Shaping a nanobody against an Acidobacteriota helix-turn-helix protein

A glutamate sat in the midst of the binding site, a charged residue with a valine and a leucine for neighbours on its helix. It belonged to the target, a DNA binding HTH domain-containing protein from Acidobacteriota, and the binder facing it was a nanobody. Every structure and binding outcome described here was predicted by computation, and none was measured.

Target sequence, possibly one domain of the full protein: MPEADVNLDSQLQQVIEELLAHGISLDLAKKEFEKKYIVGAVKRSSGNLGRAASSLGIHRNTLRNKVGLLNIRLPRDQYRFAVSPDIAKRK

Starting nanobody: QWQLVESGGGLVQAGGSLRLSCTASGFQVSSNTMGWYRQTAGNEREWVAFITLLEFIFYADSVKGRFTISRDNAKNTVYLQMNSLKPEDTAVYYCAAFDVLRGFSSWGQGTPVTVSS

Predicted complex (target, then binder):
């Protein structure tokens, strides 16, 4: 096992214990973790939201919804999910 | 030996802004949960904002949207940007570092903030 895997596990456990000690709800903890995961996938995909969605194992429409619900500010390629104005209109 | 020094407190008008700084020595701010806490006379100290070693960031409901915690690892310093200040924000503000798994904490001496109407 790489040494980095051991360090990551202990770091994550420390974070979890500190969130619990501050009374952070499970829902809020899940949302913050999901935000970081999505931002990381987008960065690894060079801002390409379609490739990010694929790497996350979800459909691009699902990723778009998550970005909106989690109030994620994405780097300059946020409009790469851009669809025609007709599709972008609310339903 | 872990040491924390706060600065930046003072007197400000309601609606104004202040930026608090907390410089650490003896440890890395990037390796610990760092937080800001505040205490008014006769009350228990309450957490205001904290940032974990993996940069998860949380705010108390009373300050959400008005305060921002950040850190500068190169300067070994944590900041609290306080905007839209209210008289209810009047308190002594403390910086703290935590290692919950080891049961350790370190606190600064506090920096007073007074918000006048």
């Amino acid at each position: 096992m790489p040494e980095a895997d051991v360090n990551l596990d202990s770091q994550l456990q420390q974070v979890i214990e500190e969130l619990l000690a501050h009374g952070i709800s499970l829902d809020l903890a899940k949302k913050e973790f999901e935000k970081k995961y999505i931002v990381g996938a987008v960065k690894r995909s060079s801002g390409n939201l379609g490739r990010a969605a694929s790497s996350l194992g979800i459909h691009r429409n699902t990723l778009r919804n998550k970005v909106g619900l989690l109030n994620i500010r994405l780097p300059r390629d946020q409009y790469r999910f851009a669809v025609s104005p007709d599709i972008a209109k609310r339903k | 030996q872990w040491q924390l020094v706060e600065s930046g407190g003072g007197l400000v008008q309601a609606g104004g802004s202040l930026r608090l700084s907390c410089t650490a020595s003896g440890f890395q701010v990037s390796s610990n949960t760092m937080g800001w806490y505040r205490q008014t006379a006769g009350n228990e100290r309450e957490w205001v904002a904290f940032i974990t070693l993996l940069e998860f960031i949380f705010y108390a409901d009373s300050v959400k949207g008005r305060f921002t915690i950040s850190r500068d690892n190169a300067k070994n310093t944590v900041y609290l940007q306080m905007n839209s200040l209210k008289p209810e924000d009047t308190a002594v503000y403390y910086c703290a570092a935590f290692d919950v798994l080891r049961g350790f904490s370190s606190w600064g001496q506090g920096t007073p903030v007074t918000v006048s109407s």

Residues are numbered sequentially along each chain, not by an antibody scheme. The glutamate, target E18, initially met binder T33 in CDR1 and V100 in CDR3. From CDR2, F50, F56 and F58 covered a largely hydrophobic patch that included target V15, L19, I24, L28 and F33. Each candidate was made from the running best, beginning with this design.

1. The N32→Y variant was predicted to bind more strongly than the starting design. Neither asparagine nor tyrosine at this CDR1 position kept a steady contact with the target. Binder F98 newly leaned against target H22, so the effect may have been indirect, but the contacts gave no clear explanation. The mutation was carried forward.

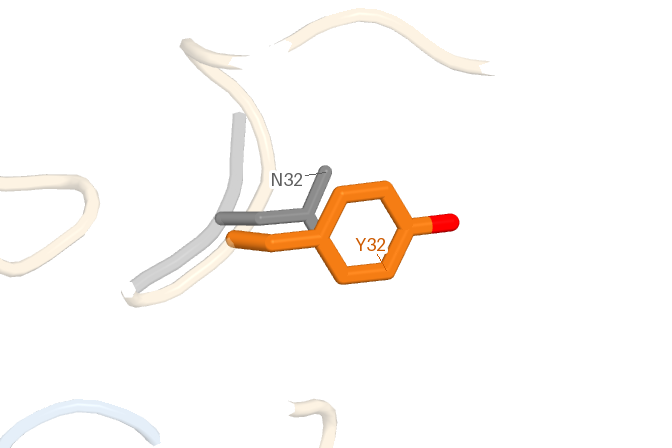
N32→Y, with no target residue near enough to draw; close-ups show the old side chain in gray, the new one in orange and target residues in blue. In every panel, a dashed line is a polar contact in that particular model; some don't hold up in repeat predictions, and the text doesn't count them.

2. With T33→N, the binder was expected to bind more tightly. In the running best, this CDR1 threonine simply rested against target E18. Asparagine kept that contact and added hydrogen bonds to E18 and the backbone of target Q14, suggesting that its amide suited this polar stretch of helix. Binder W2 and Y32 also picked up target M1 and P2, respectively. This candidate became the running best.

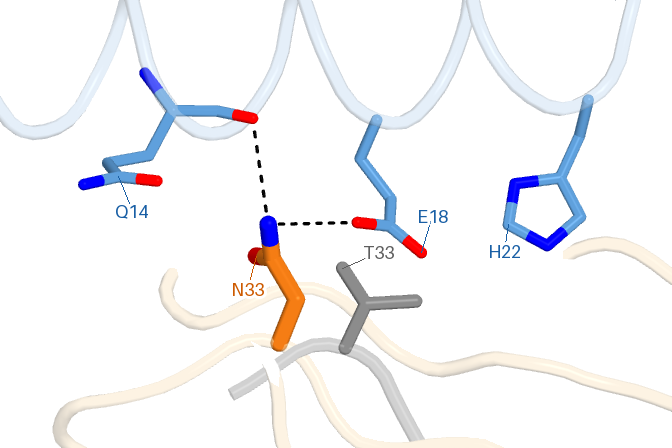
T33→N beside target Q14, E18 and H22.

3. Relative to the running best, F50→Q + T52→H + F58→Y seemed to strongly disfavor complex formation in the predictions. The CDR2 phenylalanines had both covered target L19 and I24, while T52 lay against V15 and E18. The variant could not be placed reliably on the target. Adding polar groups over a hydrophobic patch was a plausible cause, though no single mutation could be blamed, and all were dropped.

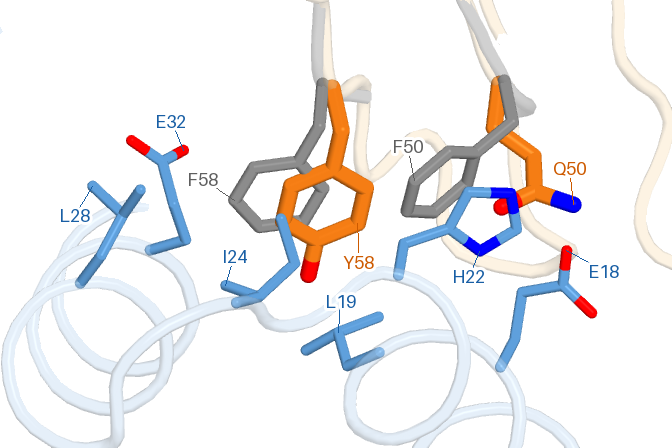
F50→Q and F58→Y, laid onto the earlier design's pose, with target E18, L19, H22, I24, L28 and E32.

4. For the E55→G variant, predicted binding was on par with that of the running best. This CDR2 position hydrogen-bonded to target K36 through its backbone, which glycine did too. The acidic side chain therefore looked dispensable, even with a lysine nearby. The running best kept E55.

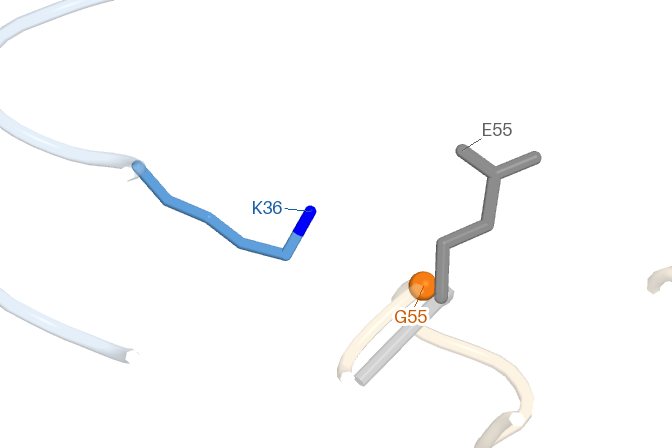
E55→G next to target K36.

5. With D99→A + R102→P + F104→S, the binder was expected to bind far less tightly. In CDR3, D99 lost its hydrogen bond to target Q14, R102 lost its salt bridge to D5, and serine only grazed M1 and P2 where F104 had rested on P2. Removing the like-charge pairing of binder D99 with target D5 apparently did not compensate. Proline may also have constrained the loop, but the effects could not be separated. The candidate was set aside.

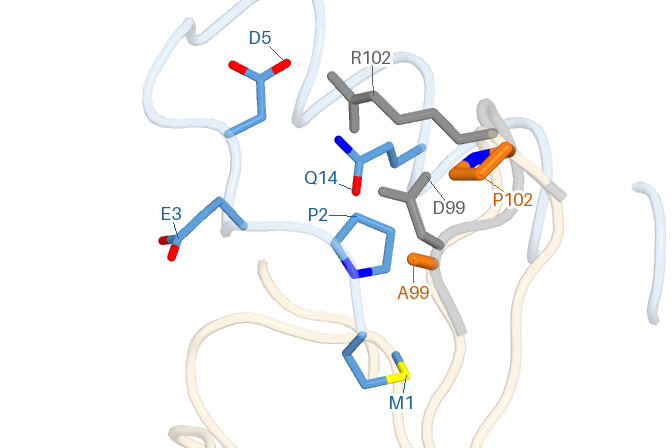
D99→A and R102→P with target M1, P2, E3, D5 and Q14.

6. Compared with the running best, L101→K was predicted to disfavor the complex. The CDR3 leucine had lain along target Q13, Q14 and E17, with a backbone hydrogen bond to Q14. Lysine still touched Q14 and formed a salt bridge with target D5, but gave up the rest. An exposed ion pair may have been worth less than a close fit along the helix, and L101 stayed.

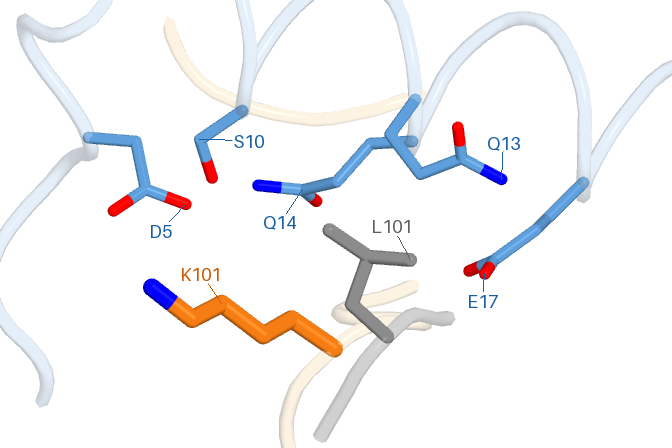
L101→K among target D5, S10, Q13, Q14 and E17.

7. The Q28→T variant roughly matched the running best in computed binding. Neither side chain at this CDR1 position engaged the target consistently, which probably explained the indifference. The mutation was not kept.

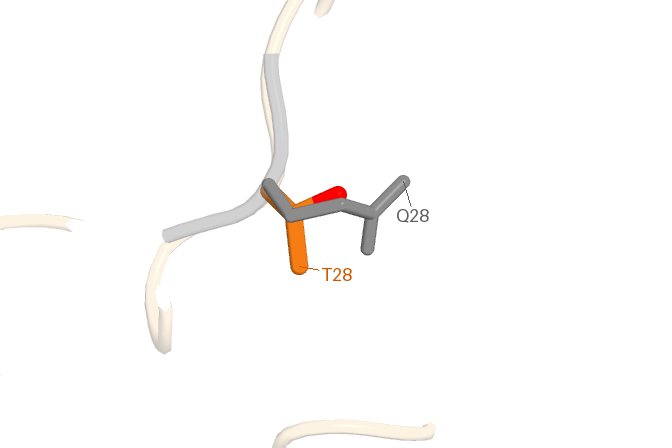
Q28→T, with no target residue close enough to be shown.

8. With N33→Y, much weaker binding was expected. Asparagine had hydrogen-bonded to target E18 and the Q14 backbone, whereas the tyrosine variant yielded no dependable bound arrangement. A large aromatic ring probably could not fit so close to the helix. N33 remained.

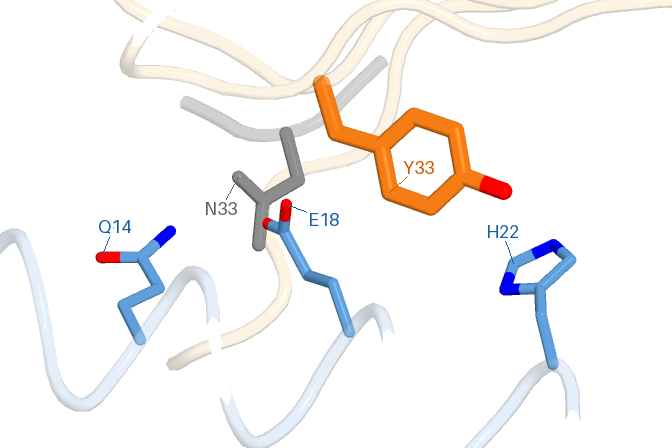
N33→Y with target Q14, E18 and H22.

9. Relative to the running best, V100→I seemed to leave modelled complex formation unaffected. The backbone hydrogen bond from this CDR3 position to target Q14 survived, while side-chain packing shifted from E17 and E18 to Q14 and E17. The extra carbon appeared to be tolerated without adding anything, and valine was retained.

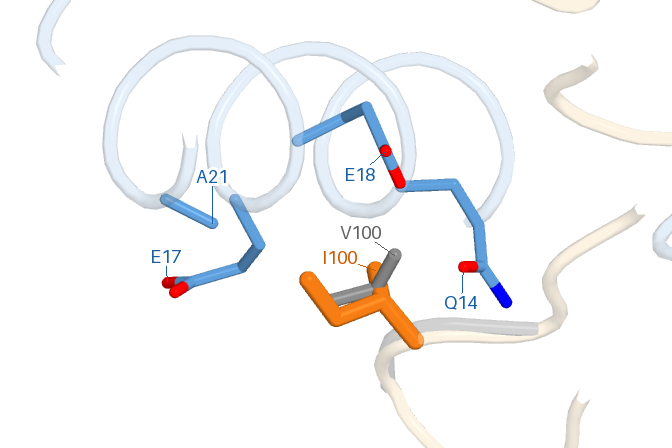
V100→I against target Q14, E17, E18 and A21.

10. The T52→S + L53→T + F56→M variant was predicted to bind far more weakly than the running best. In CDR2, T52 had touched target V15 and E18, L53 had met Q11, and F56 had nestled among V15, E32, F33 and K36. No trustworthy complex emerged for the variant. Together the mutations trimmed nonpolar surface and removed a ring, a likely cost that could not be assigned to any one of them. None was kept.

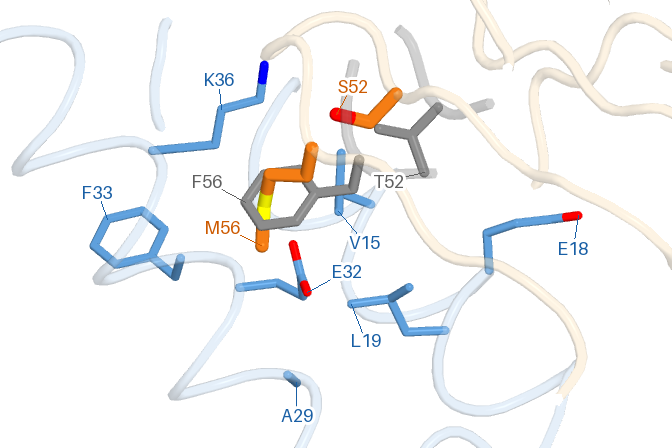
T52→S and F56→M with target V15, E18, L19, A29, E32, F33 and K36.

11. With F58→D, the binder was expected to hold the target far less tightly. The CDR2 ring had sat against target L19, I24, L28 and E32, and without it the binder's position became uncertain. Aspartate would put a negative charge among hydrophobic side chains and beside a glutamate, presumably a poor match on both counts. F58 stayed.

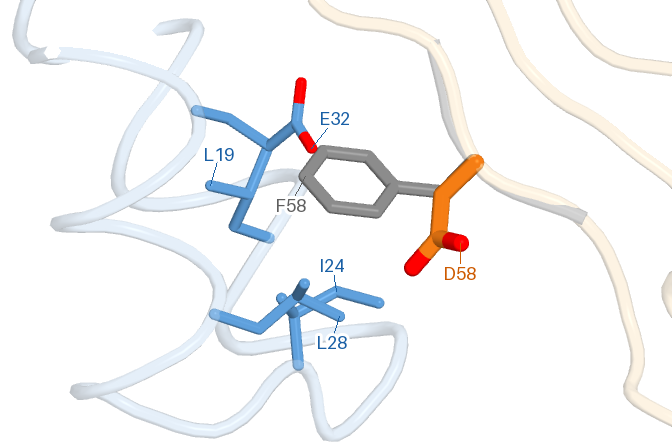
F58→D, laid onto the earlier design's pose, with target L19, I24, L28 and E32.

12. Against the running best, T52→M was computed to disfavor complex formation heavily. The small CDR2 threonine had fitted against target V15 and E18, but the methionine variant had no reliable placement to inspect. Crowding was a reasonable guess, although the earlier histidine and serine came with other mutations and could not confirm a size rule. Threonine was retained.

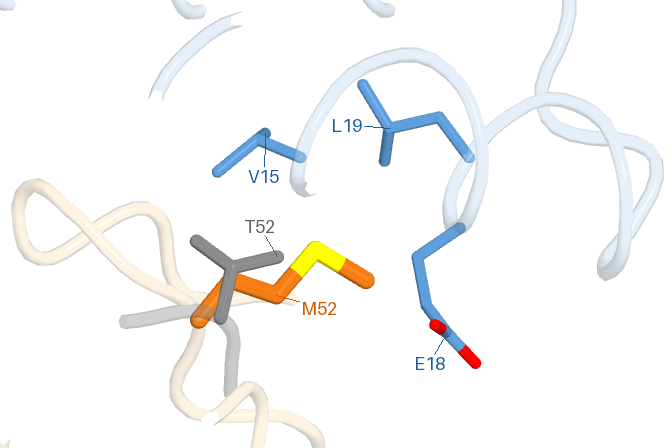
T52→M near target V15, E18 and L19.

13. For the N33→Q variant, predicted binding was weaker than that of the running best. Glutamine still touched target E18 but lost asparagine's hydrogen bonds to E18 and the Q14 backbone. One more methylene seemingly carried the amide out of position, which agreed with the tyrosine result in suggesting limited room. The candidate was discarded.

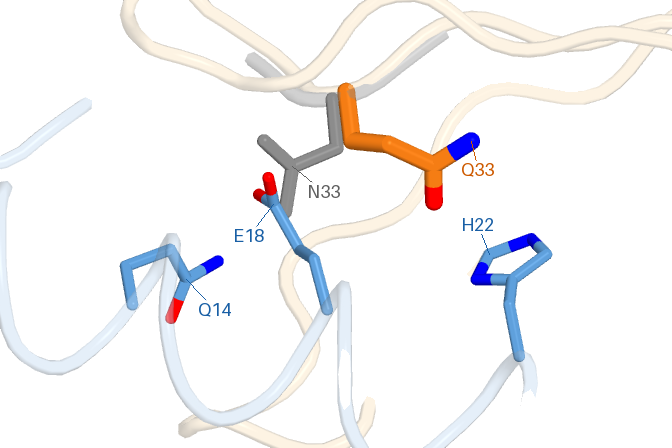
N33→Q alongside target Q14, E18 and H22.

14. With F104→Y, the binder was expected to bind about as tightly. Either ring at this CDR3 position rested on target P2, and the added hydroxyl found no evident partner. The running best was unchanged.

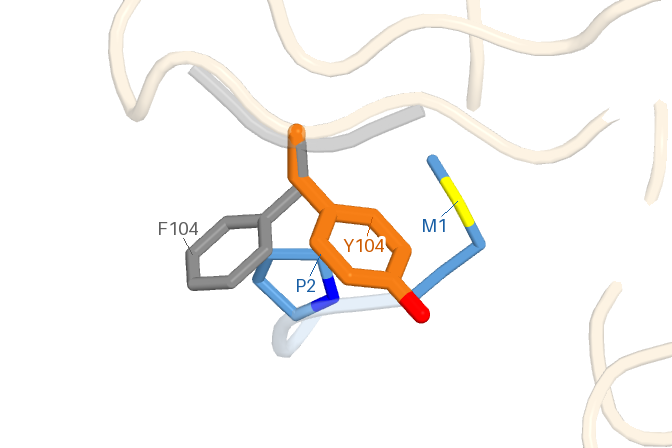
F104→Y beside target M1 and P2.

15. Relative to the running best, N33→T + E55→G + F98→T was predicted to favor complex formation. In CDR3, F98 had only brushed target M1 and E18, whereas T98 hydrogen-bonded to E18. Binder position 33 gave up its hydrogen bonds but stayed against E18, and G55 preserved the backbone bond to target K36. Elsewhere, binder S31 gained a backbone hydrogen bond to target Q14, and W47 bonded to the backbone of target H22. Since E55→G alone had been neutral and T33 had earlier trailed N33, the new hydroxyl at 98 offered a tempting explanation, but no candidate isolated it. All three mutations were carried forward.

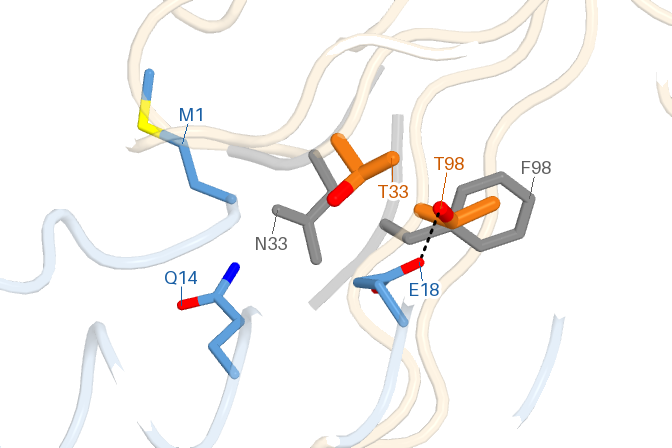
N33→T and F98→T with target M1, Q14 and E18.

16. The F58→W variant had far weaker predicted binding than the running best. Tryptophan still met target L19, I24 and E32 but exchanged L28 for A29, and binder R102 lost a hydrogen bond to target Q14. The larger ring may have sat awkwardly, though these modest shifts did not fully explain so large a drop. The mutation was rejected.

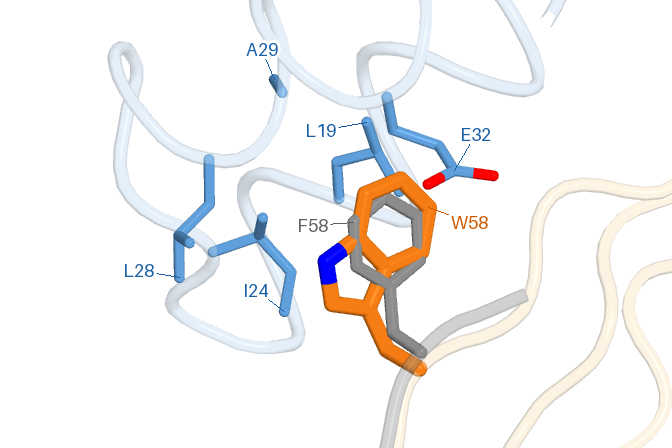
F58→W among target L19, I24, L28, A29 and E32.

The best design overall was candidate 15, which differed from the start by N32→Y + E55→G + F98→T, position 33 having returned to threonine. It was predicted to bind far better than the starting nanobody, with moderate confidence in the modelled interface.

Final nanobody: QWQLVESGGGLVQAGGSLRLSCTASGFQVSSYTMGWYRQTAGNEREWVAFITLLGFIFYADSVKGRFTISRDNAKNTVYLQMNSLKPEDTAVYYCAATDVLRGFSSWGQGTPVTVSS

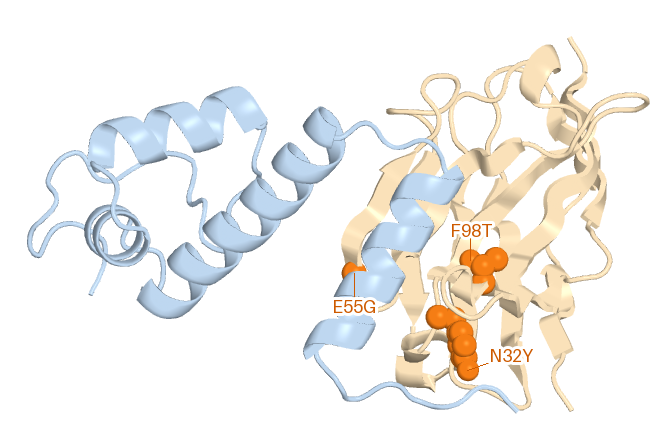
The whole final complex, with the target in pale blue, the binder in pale orange and side chains that differ from the start as orange spheres.

The predictions favored a binder that covered the target's hydrophobic patch with aromatic rings: F50 over L19, H22 and I24, F56 over V15 and F33, and F58 over L19, I24 and L28. The evidence was clearest at binder position 58, where both aspartate and tryptophan fared far worse than phenylalanine, while F50 and F56 were changed only in combinations. A compact T52, together with L53 and L54, covered target V15, and framework Y37 and W47, which were never varied, held target H22.

Around target E18, the predictions favored short polar side chains, either N33 or T33 together with T98. They also favored aliphatic residues along target Q14 and E17, with valine or isoleucine at binder position 100 and leucine at 101, and preferred tyrosine at 32 for unclear reasons. Binder positions 28, 55 and 104 tolerated the single mutations tried. The changes to avoid were longer side chains at 33 or 52, negative charge or extra bulk at 58, lysine at 101, and stripping D99, R102 and F104 together.